# Mutating a nanobody against a DUF488 domain-containing protein

The target was a DUF488 domain-containing protein from Magnetospirillum sp. ME-1.

Target sequence: MLTASWYTKLPDTCQVIGISRGTPRGMAKGYRQYKALAPGPWFRTANEEEYIERYFGEILGRLDPVQVVADLMSMAGGKTPTLVCYERPGGADWCHRAMVSLWLQQHLGIEVPEYGHDGFGLGHVMLPPLLRG

Starting nanobody (both chains are numbered sequentially, with no antibody scheme): QVQLVESGGGLVQAEGSLRLSCLVSGDVRSLDIIGWYRQAPGKQREFVARIMVVDKIKYADSVRGRFTISKDNSKKTLYLQMGSLQPEDTAVYYCRLPFGEEYWGQGTQVTVSS

This is the structural model for those sequences.
């Protein structure tokens, strides 16, 4: 399982699964959506601390991580599930996809890195600064 | 449907200790973010302590070193161990889950006598 941005060029072995509230305009078909991992309507106005609280409390706190993995593997149809949102790696941005990576590390010991990067969970390149060691 | 029930409050002498509990029931899978707030008479509700993921714990400056927050995910229970209590700690103590509608308990009264 991997994370990436919507705009990352991914190999055919990856199944793109959107976890943002929307999808890019004109995006080619072949992606899936798993909206249970999308942030709530507060995503535009929340600061980093509030976003972390709400995402872990409202979104992840209601989900069963075993069931989420089962759903994502089923959606991927034998490909690698690749969770995507808009933020690109290599800038100052962070993304909730890194919080999913941390959540799966904590509850299941699963490694979910960003495509093209080695870090996962606490070492994920898109992790909010407030959650870094 | 999430319900929070605080307990463990009471009357205690200064320098005493109390342990508060918050039982969480309903549609909640884990307590990855949960915390304590308090409200003294005539004051606004204020932050006391919060557990975030990966054991990131935050305390209000006024309680750091005296209070310890902990949780038991299997029992869906949040705890606040309060030591070296002072009259200024007198308040109704609430647990909080940061959902969109924000869930609060009914509160438990802590009274610290001099």
């Amino acid at each position: 399982m991997l994370t990436a941005s919507w705009y990352t060029k991914l190999p055919d072995t990856c199944q793109v699964i959107g976890i943002s509230r929307g999808t890019p305009r004109g995006m080619a078909k072949g992606y899936r959506q798993y909206k249970a991992l999308a942030p709530g309507p507060w995503f535009r106005t929340a600061n980093e601390e509030e976003y972390i609280e709400r995402y872990f409390g409202e979104i992840l706190g209601r989900l069963d991580p075993v069931q989420v993995v089962a759903d994502l593997m089923s959606m991927a149809g034998g490909k690698t599930p690749t969770l995507v949102c808009y933020e690109r790696p290599g800038g100052a941005d962070w993304c909730h996809r890194a919080m999913v990576s941390l959540w799966l590390q904590q509850h299941l010991g699963i490694e979910v890195p960003e495509y093209g990067h080695d870090g996962f969970g606490l070492g994920h390149v898109m992790l909010p600064p407030l959650l870094r060691g | 449907q999430v319900q929070l029930v605080e307990s463990g409050g009471g009357l205690v002498q200064a320098e005493g200790s109390l342990r508060l509990s918050c039982l969480v029931s309903g549609d909640v899978r884990s307590l990855d973010i949960i915390g304590w707030y308090r409200q003294a008479p005539g004051k606004q509700r204020e932050f006391v302590a919060r557990i975030m993921v990966v054991d990131k714990i935050k305390y209000a400056d006024s309680v750091r070193g005296r209070f310890t927050i902990s949780k038991d995910n299997s029992k869906k229970t949040l705890y606040l161990q309060m030591g070296s209590l002072q009259p200024e700690d007198t308040a109704v103590y609430y647990c909080r889950l940061p959902f969109g509608e924000e869930y609060w308990g009914q509160g438990t009264q802590v009274t610290v006598s001099s």

Every structure and outcome here was computed from a prediction of the binding interface, and none was measured.

## Isoleucine 33 to methionine

The nanobody's Ile33, in CDR1, rested against target Glu53 and Phe56. With methionine there, the design ranked lower than the start. No reliable binding pose emerged, so one can only infer that the longer, flexible side chain fitted poorly against this helix.

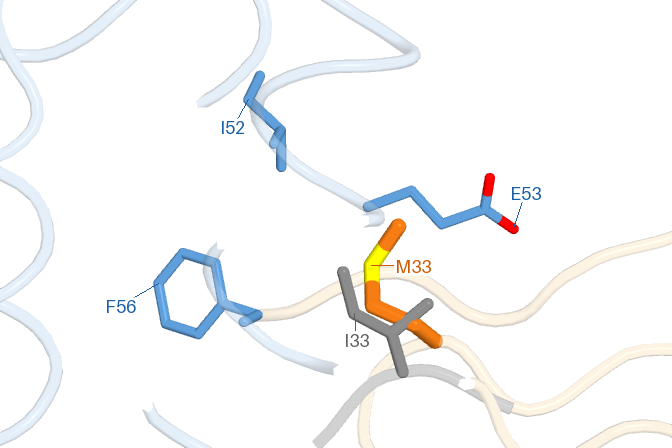
Isoleucine 33 to methionine near target Ile52, Glu53 and Phe56, with the old side chain gray, the new one orange and target residues blue. Throughout, dashed lines are the polar contacts of just the one model drawn; the discussion ignores those that don't recur across predictions.

## Phenylalanine 99 to glycine

In CDR3, Phe99 only grazed target Arg54 and Glu58. Removing its side chain left the ranking essentially unchanged. Glycine still brushed Glu58, while binder Val53 lost contact with target Leu131. The ring probably contributed little in this pose, and the start remained the running best.

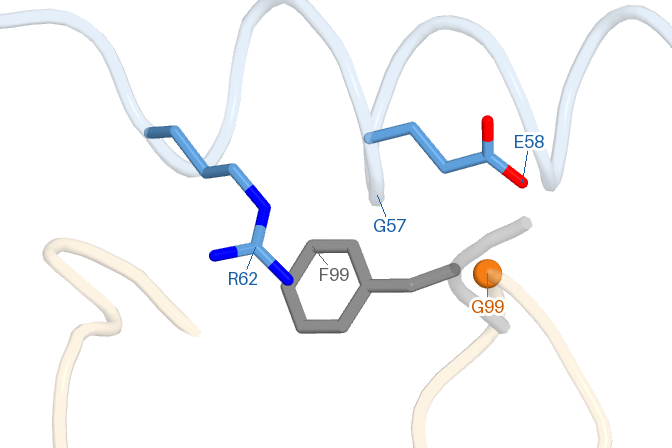
Phenylalanine 99 to glycine, with target Gly57, Glu58 and Arg62.

## Arginine 29 to isoleucine, aspartate 32 to tyrosine, proline 98 to tyrosine

Arg29 in CDR1 lay along target Arg62, Leu63 and Asp64 and made a backbone hydrogen bond with Gly61. Asp32 touched target Phe56 and hydrogen-bonded to His107, while Pro98 in CDR3 met Glu53. Together the mutations were predicted to boost binding, and all three entered the running best.

Ile29 now sat against target Pro65 and His107. Tyr32 contacted Phe56, Gln106 and His107, hydrogen-bonding to the last two, and Tyr98 covered Glu53, Gly57 and Glu58. Binder Gly100 traded its backbone hydrogen bond to target Glu58 for bonds to Gly57 and Arg62. The two rings plausibly covered more helical surface, though no single mutation could take the credit.

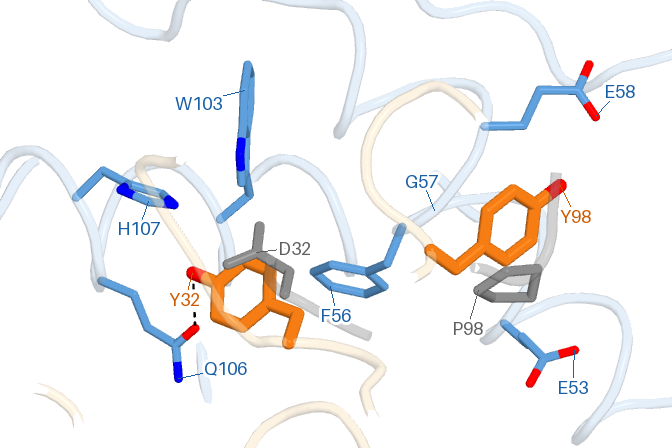
Aspartate 32 to tyrosine and proline 98 to tyrosine, with target Glu53, Phe56, Gly57, Glu58, Trp103, Gln106 and His107.

## Isoleucine 34 to methionine, valine 54 to glycine, glutamate 101 to proline

Ile34 had no consistent target contact, Val54 in CDR2 leaned on target Leu102 and Leu131, and Glu101 skimmed Arg62. This design ranked far below the running best and had no dependable pose. Glycine may have given up useful hydrophobic packing, but proline's backbone constraint or the change at 34 could also have been responsible.

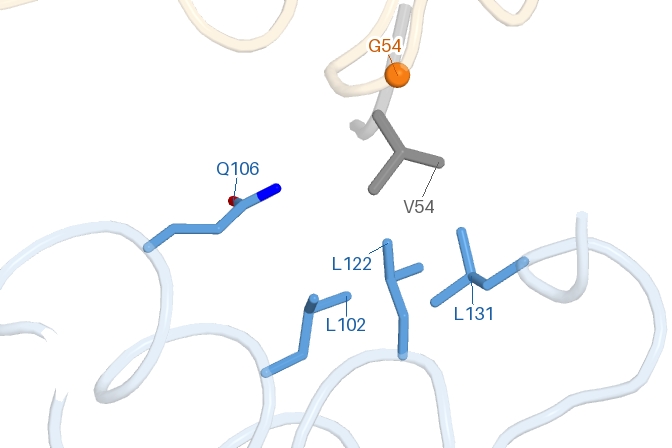
Valine 54 to glycine, overlaid on the earlier design's pose, with target Leu102, Gln106, Leu122 and Leu131.

## Isoleucine 33 to phenylalanine, valine 53 to isoleucine

Both binder residues touched target Phe56, with Ile33 also meeting Glu53 and Val53 meeting Leu131. Enlarging them was predicted to diminish binding sharply. The nanobody could not be placed with confidence, perhaps because the added bulk crowded Phe56.

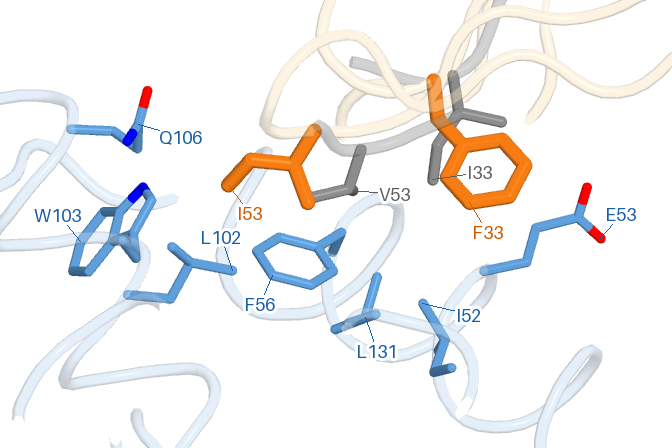
Isoleucine 33 to phenylalanine and valine 53 to isoleucine, with target Ile52, Glu53, Phe56, Leu102 and Leu131.

## Isoleucine 33 to threonine, tyrosine 98 to phenylalanine

Ile33 contacted target Glu53 and Phe56, and Tyr98 lay across Glu53, Gly57 and Glu58. The double mutant ranked higher and became the running best.

Thr33 touched only Glu53, while Phe98 kept the tyrosine's partners and added Arg54. Binder Leu31 gained target Gln106. Tyr32 gave up Gln106 and its packing against His107, but reached Gly61 and hydrogen-bonded to Trp103. A smaller residue at 33 may have let CDR1 settle differently, although the two mutations were not separated.

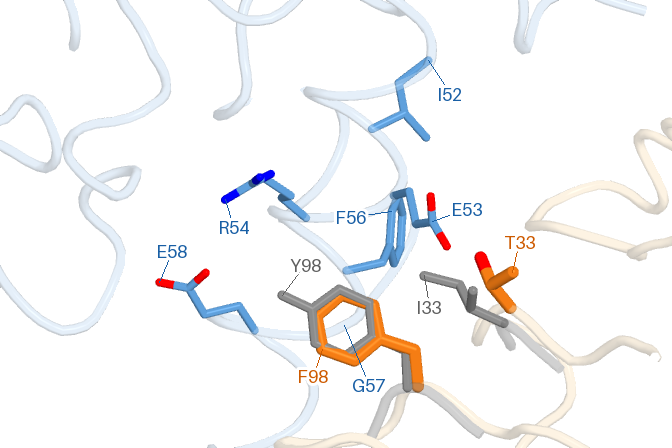
Isoleucine 33 to threonine and tyrosine 98 to phenylalanine, with target Ile52, Glu53, Arg54, Phe56, Gly57 and Glu58.

## Leucine 31 to isoleucine, valine 53 to alanine

Leu31 in CDR1 nestled against target Phe56, Trp103 and Gln106, and Val53 bridged Phe56 and Leu131. The ranking hardly moved, so neither mutation was kept. Ile31 held the same partners, whereas Ala53 retained only Phe56. Position 53 seemed to tolerate shrinking, at least in this pairing.

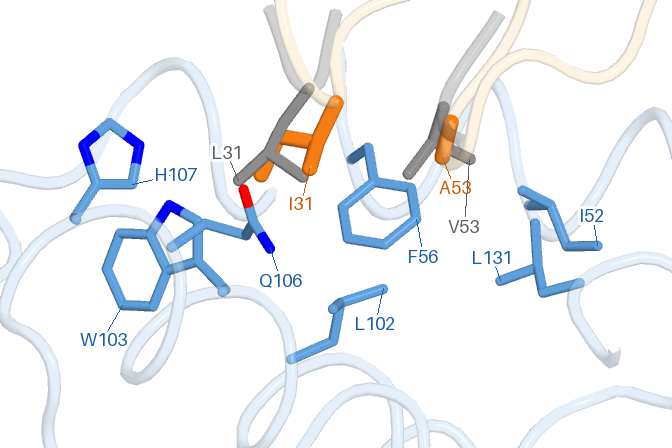
Leucine 31 to isoleucine and valine 53 to alanine, with target Phe56, Trp103, Gln106 and Leu131.

## Threonine 33 to valine, valine 53 to tryptophan, phenylalanine 98 to aspartate

Thr33 touched target Glu53, Val53 touched Phe56 and Leu131, and Phe98 spanned Glu53, Arg54, Gly57 and Glu58. Predicted binding fell steeply, and no trustworthy pose remained. Tryptophan may have been too large, and aspartate would have put a negative charge near two target glutamates. Valine's role could not be judged.

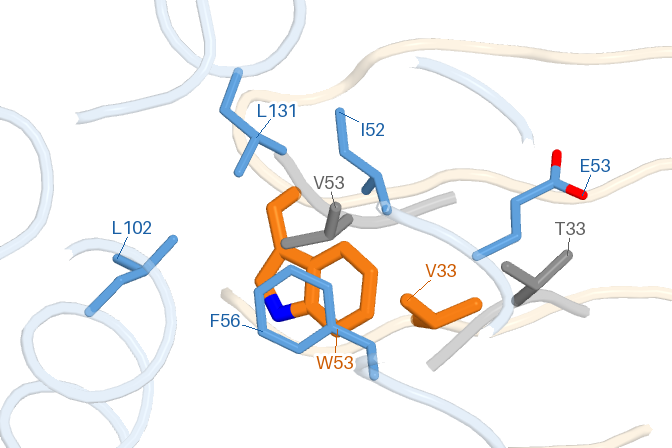
Threonine 33 to valine and valine 53 to tryptophan, with target Ile52, Glu53, Phe56, Leu102 and Leu131.

## Leucine 31 to methionine

Leu31 still lay against target Phe56, Trp103 and Gln106. Methionine ranked higher and was carried into the running best. It touched the same three residues, and binder Lys56 regained a hydrogen bond to the backbone of target Arg132. The contacts did not fully explain the gain, but a flexible, sulfur-containing chain may fit the two aromatic rings better than branched leucine or isoleucine.

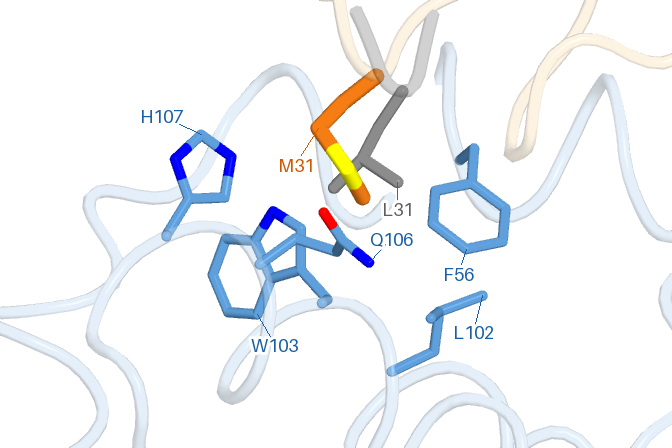
Leucine 31 to methionine, with target Phe56, Leu102, Trp103, Gln106 and His107.

## Tyrosine 32 to phenylalanine, valine 53 to isoleucine

Tyr32 packed against target Phe56 and Gly61 and hydrogen-bonded to Trp103 and His107. Val53 sat between Phe56 and Leu131. The pair ranked much lower than the running best.

Phe32 merely touched His107, Ile53 met Phe56, Leu102 and Gln106, and binder Met31 lost all three target partners. Removing the tyrosine hydroxyl probably cost CDR1 an anchor, and the bulkier Ile53 may have added to the disruption.

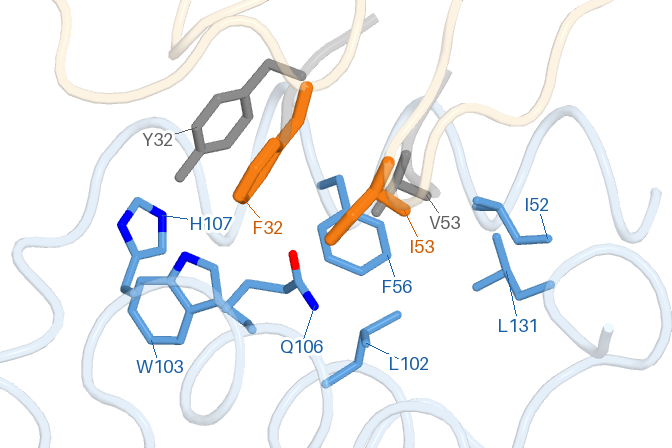
Tyrosine 32 to phenylalanine and valine 53 to isoleucine, with target Phe56, Leu102, Trp103, Gln106, His107 and Leu131.

## Lysine 58 to leucine, phenylalanine 98 to serine, phenylalanine 99 to methionine

Lys58 in CDR2 formed a salt bridge with target Glu49. Phe98 covered Glu53, Arg54, Gly57 and Glu58, and Phe99 now rested on Gly61. The three mutations were predicted to diminish binding greatly, and the pose became uncertain. Losing a charge pair and two rings at once was a likely cause, though their shares were unknown.

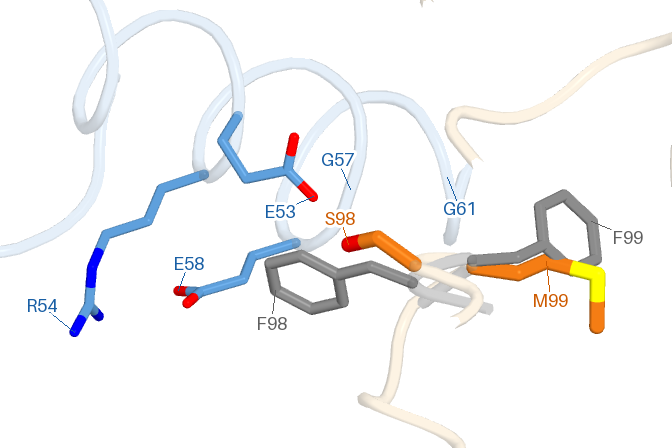
Phenylalanine 98 to serine and phenylalanine 99 to methionine, with target Glu53, Arg54, Gly57, Glu58 and Gly61.

## Valine 53 to isoleucine

This time the only mutation was at Val53, which contacted target Phe56 and Leu131. The design ranked lower. Isoleucine kept both partners and added Leu102, but binder Met31 lost target Phe56 and binder Met52 lost target Glu53. One extra carbon apparently displaced its neighbors. The drop was smaller than when tyrosine 32 to phenylalanine accompanied it, suggesting that the hydroxyl mattered too.

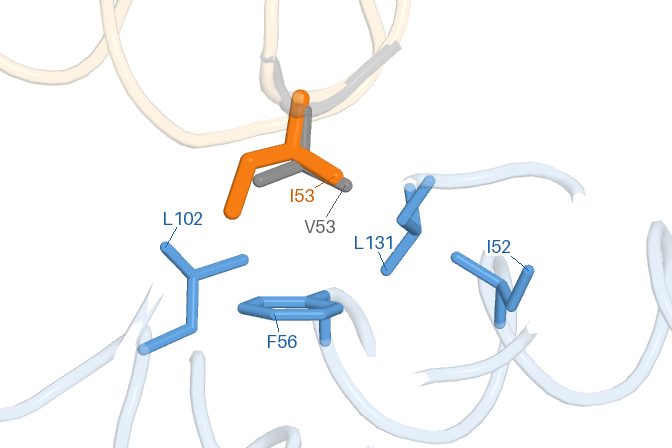
Valine 53 to isoleucine, with target Ile52, Phe56, Leu102 and Leu131.

## Threonine 33 to phenylalanine

Thr33 touched just target Glu53. Phenylalanine sent the design far down the ranking. The ring reached Ile52, Glu53 and Phe56, yet binder Met31 came away from target Phe56, Trp103 and Gln106. As with methionine at 33, a large side chain seemed not to fit, and its new contacts probably came at the expense of better ones.

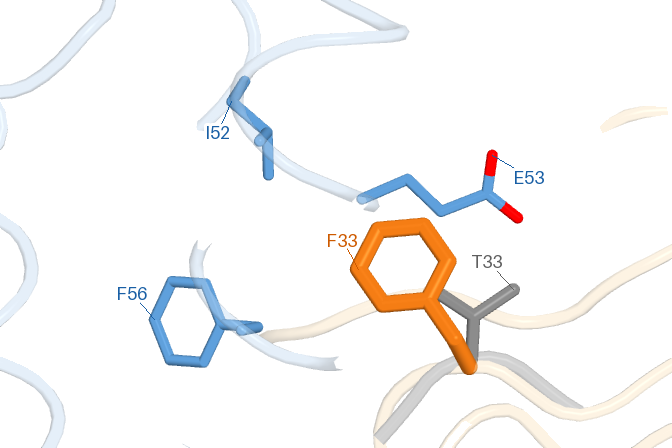
Threonine 33 to phenylalanine, with target Ile52, Glu53 and Phe56.

## Phenylalanine 98 to isoleucine

Phe98 lay over target Glu53, Arg54, Gly57 and Glu58. Isoleucine was predicted to diminish binding severely. It touched only Gly57, and target Glu53 lost its contact with binder Thr33 and its salt bridge with binder Arg96, pairing with binder Arg50 instead. Glycine leaves an open patch on a helix, which a flat ring probably covers better than a branched chain.

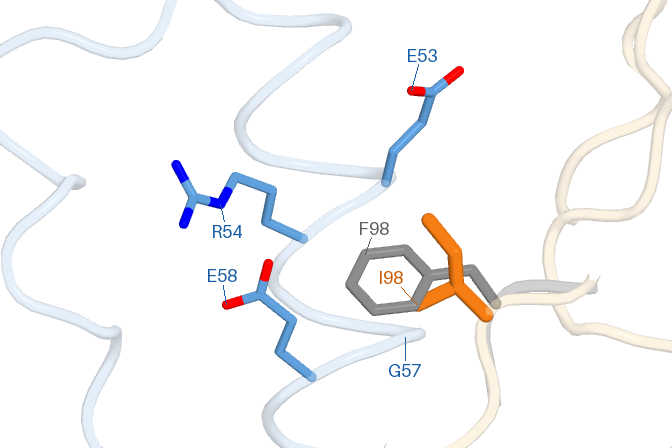
Phenylalanine 98 to isoleucine, with target Glu53, Arg54, Gly57 and Glu58.

## Phenylalanine 99 to histidine, glycine 100 to glutamate

Phe99 rested on target Gly61, and the Gly100 backbone hydrogen-bonded to Gly57 and Arg62. This design ranked below the running best. His99 kept Gly61, and Glu100 kept the bond to Gly57 but only packed against Arg62. Binder Tyr32 also lost both hydrogen bonds. A side chain at 100 may have shifted the loop, though histidine could have contributed.

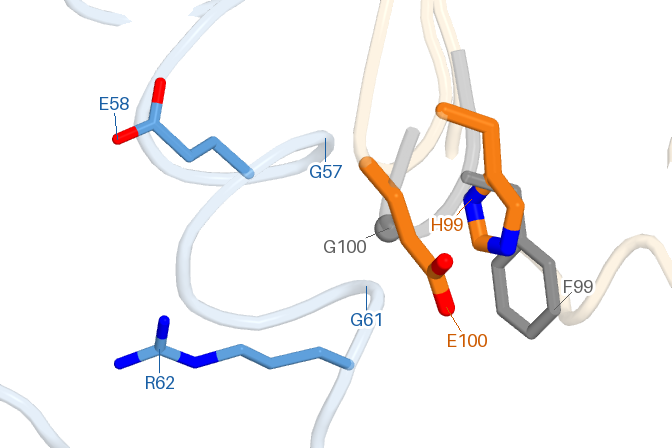
Phenylalanine 99 to histidine and glycine 100 to glutamate, with target Gly57, Glu58, Gly61 and Arg62.

## Valine 53 to leucine, phenylalanine 99 to asparagine

Val53 contacted target Phe56 and Leu131, and Phe99 contacted Gly61. The result ranked far lower, with no credible pose. Crowding by leucine would match the other enlargements at 53, but asparagine's effect could not be separated.

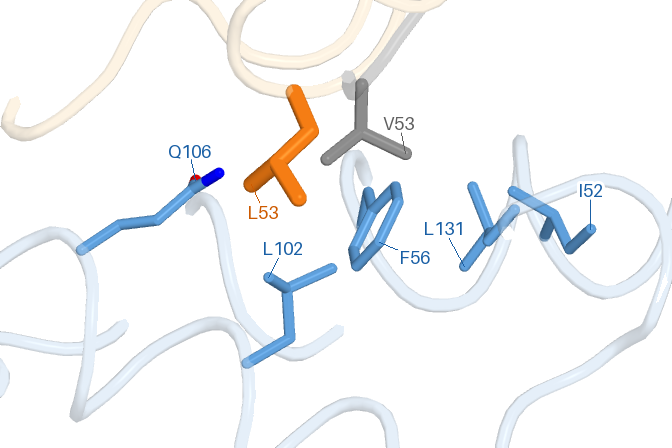
Valine 53 to leucine, with target Ile52, Phe56, Leu102, Gln106 and Leu131.

## What the predictions favor against this target

The best design came from leucine 31 to methionine and also carried Ile29, Tyr32, Thr33 and Phe98. It ranked far higher than the start, with a confidently predicted interface.

Final nanobody: QVQLVESGGGLVQAEGSLRLSCLVSGDVISMYTIGWYRQAPGKQREFVARIMVVDKIKYADSVRGRFTISKDNSKKTLYLQMGSLQPEDTAVYYCRLFFGEEYWGQGTQVTVSS

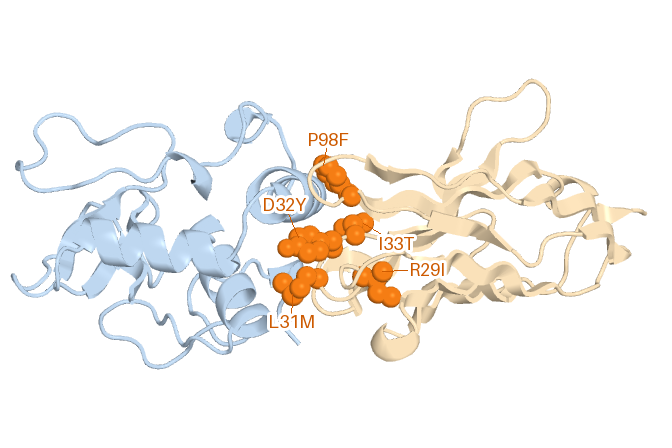
The final complex, with the target pale blue, the nanobody pale orange and side chains that differ from the start as orange spheres.

The predictions favored a close fit around target Phe56. In the binder's CDR1, that meant methionine at 31 against target Phe56, Trp103 and Gln106, tyrosine at 32 hydrogen-bonding to Trp103 and His107, and a small residue such as threonine at 33.

In CDR2, the favored design kept small hydrophobic valines at 53 and 54, which together covered target Phe56, Leu102, Leu122 and Leu131. In CDR3, it had an aromatic ring at 98 over target Gly57 and glycine at 100 making backbone hydrogen bonds. Binder Arg50 and Lys58 paired with target Glu49, and binder Arg96 with target Glu53, although none of these charges was tested alone.

The predictions argued against large side chains at binder position 33, anything bigger than valine at 53, and losing the hydroxyl at 32 or the ring at 98. Extra contacts at 33 or 53 did not help when they came with Met31 pulling away from the target.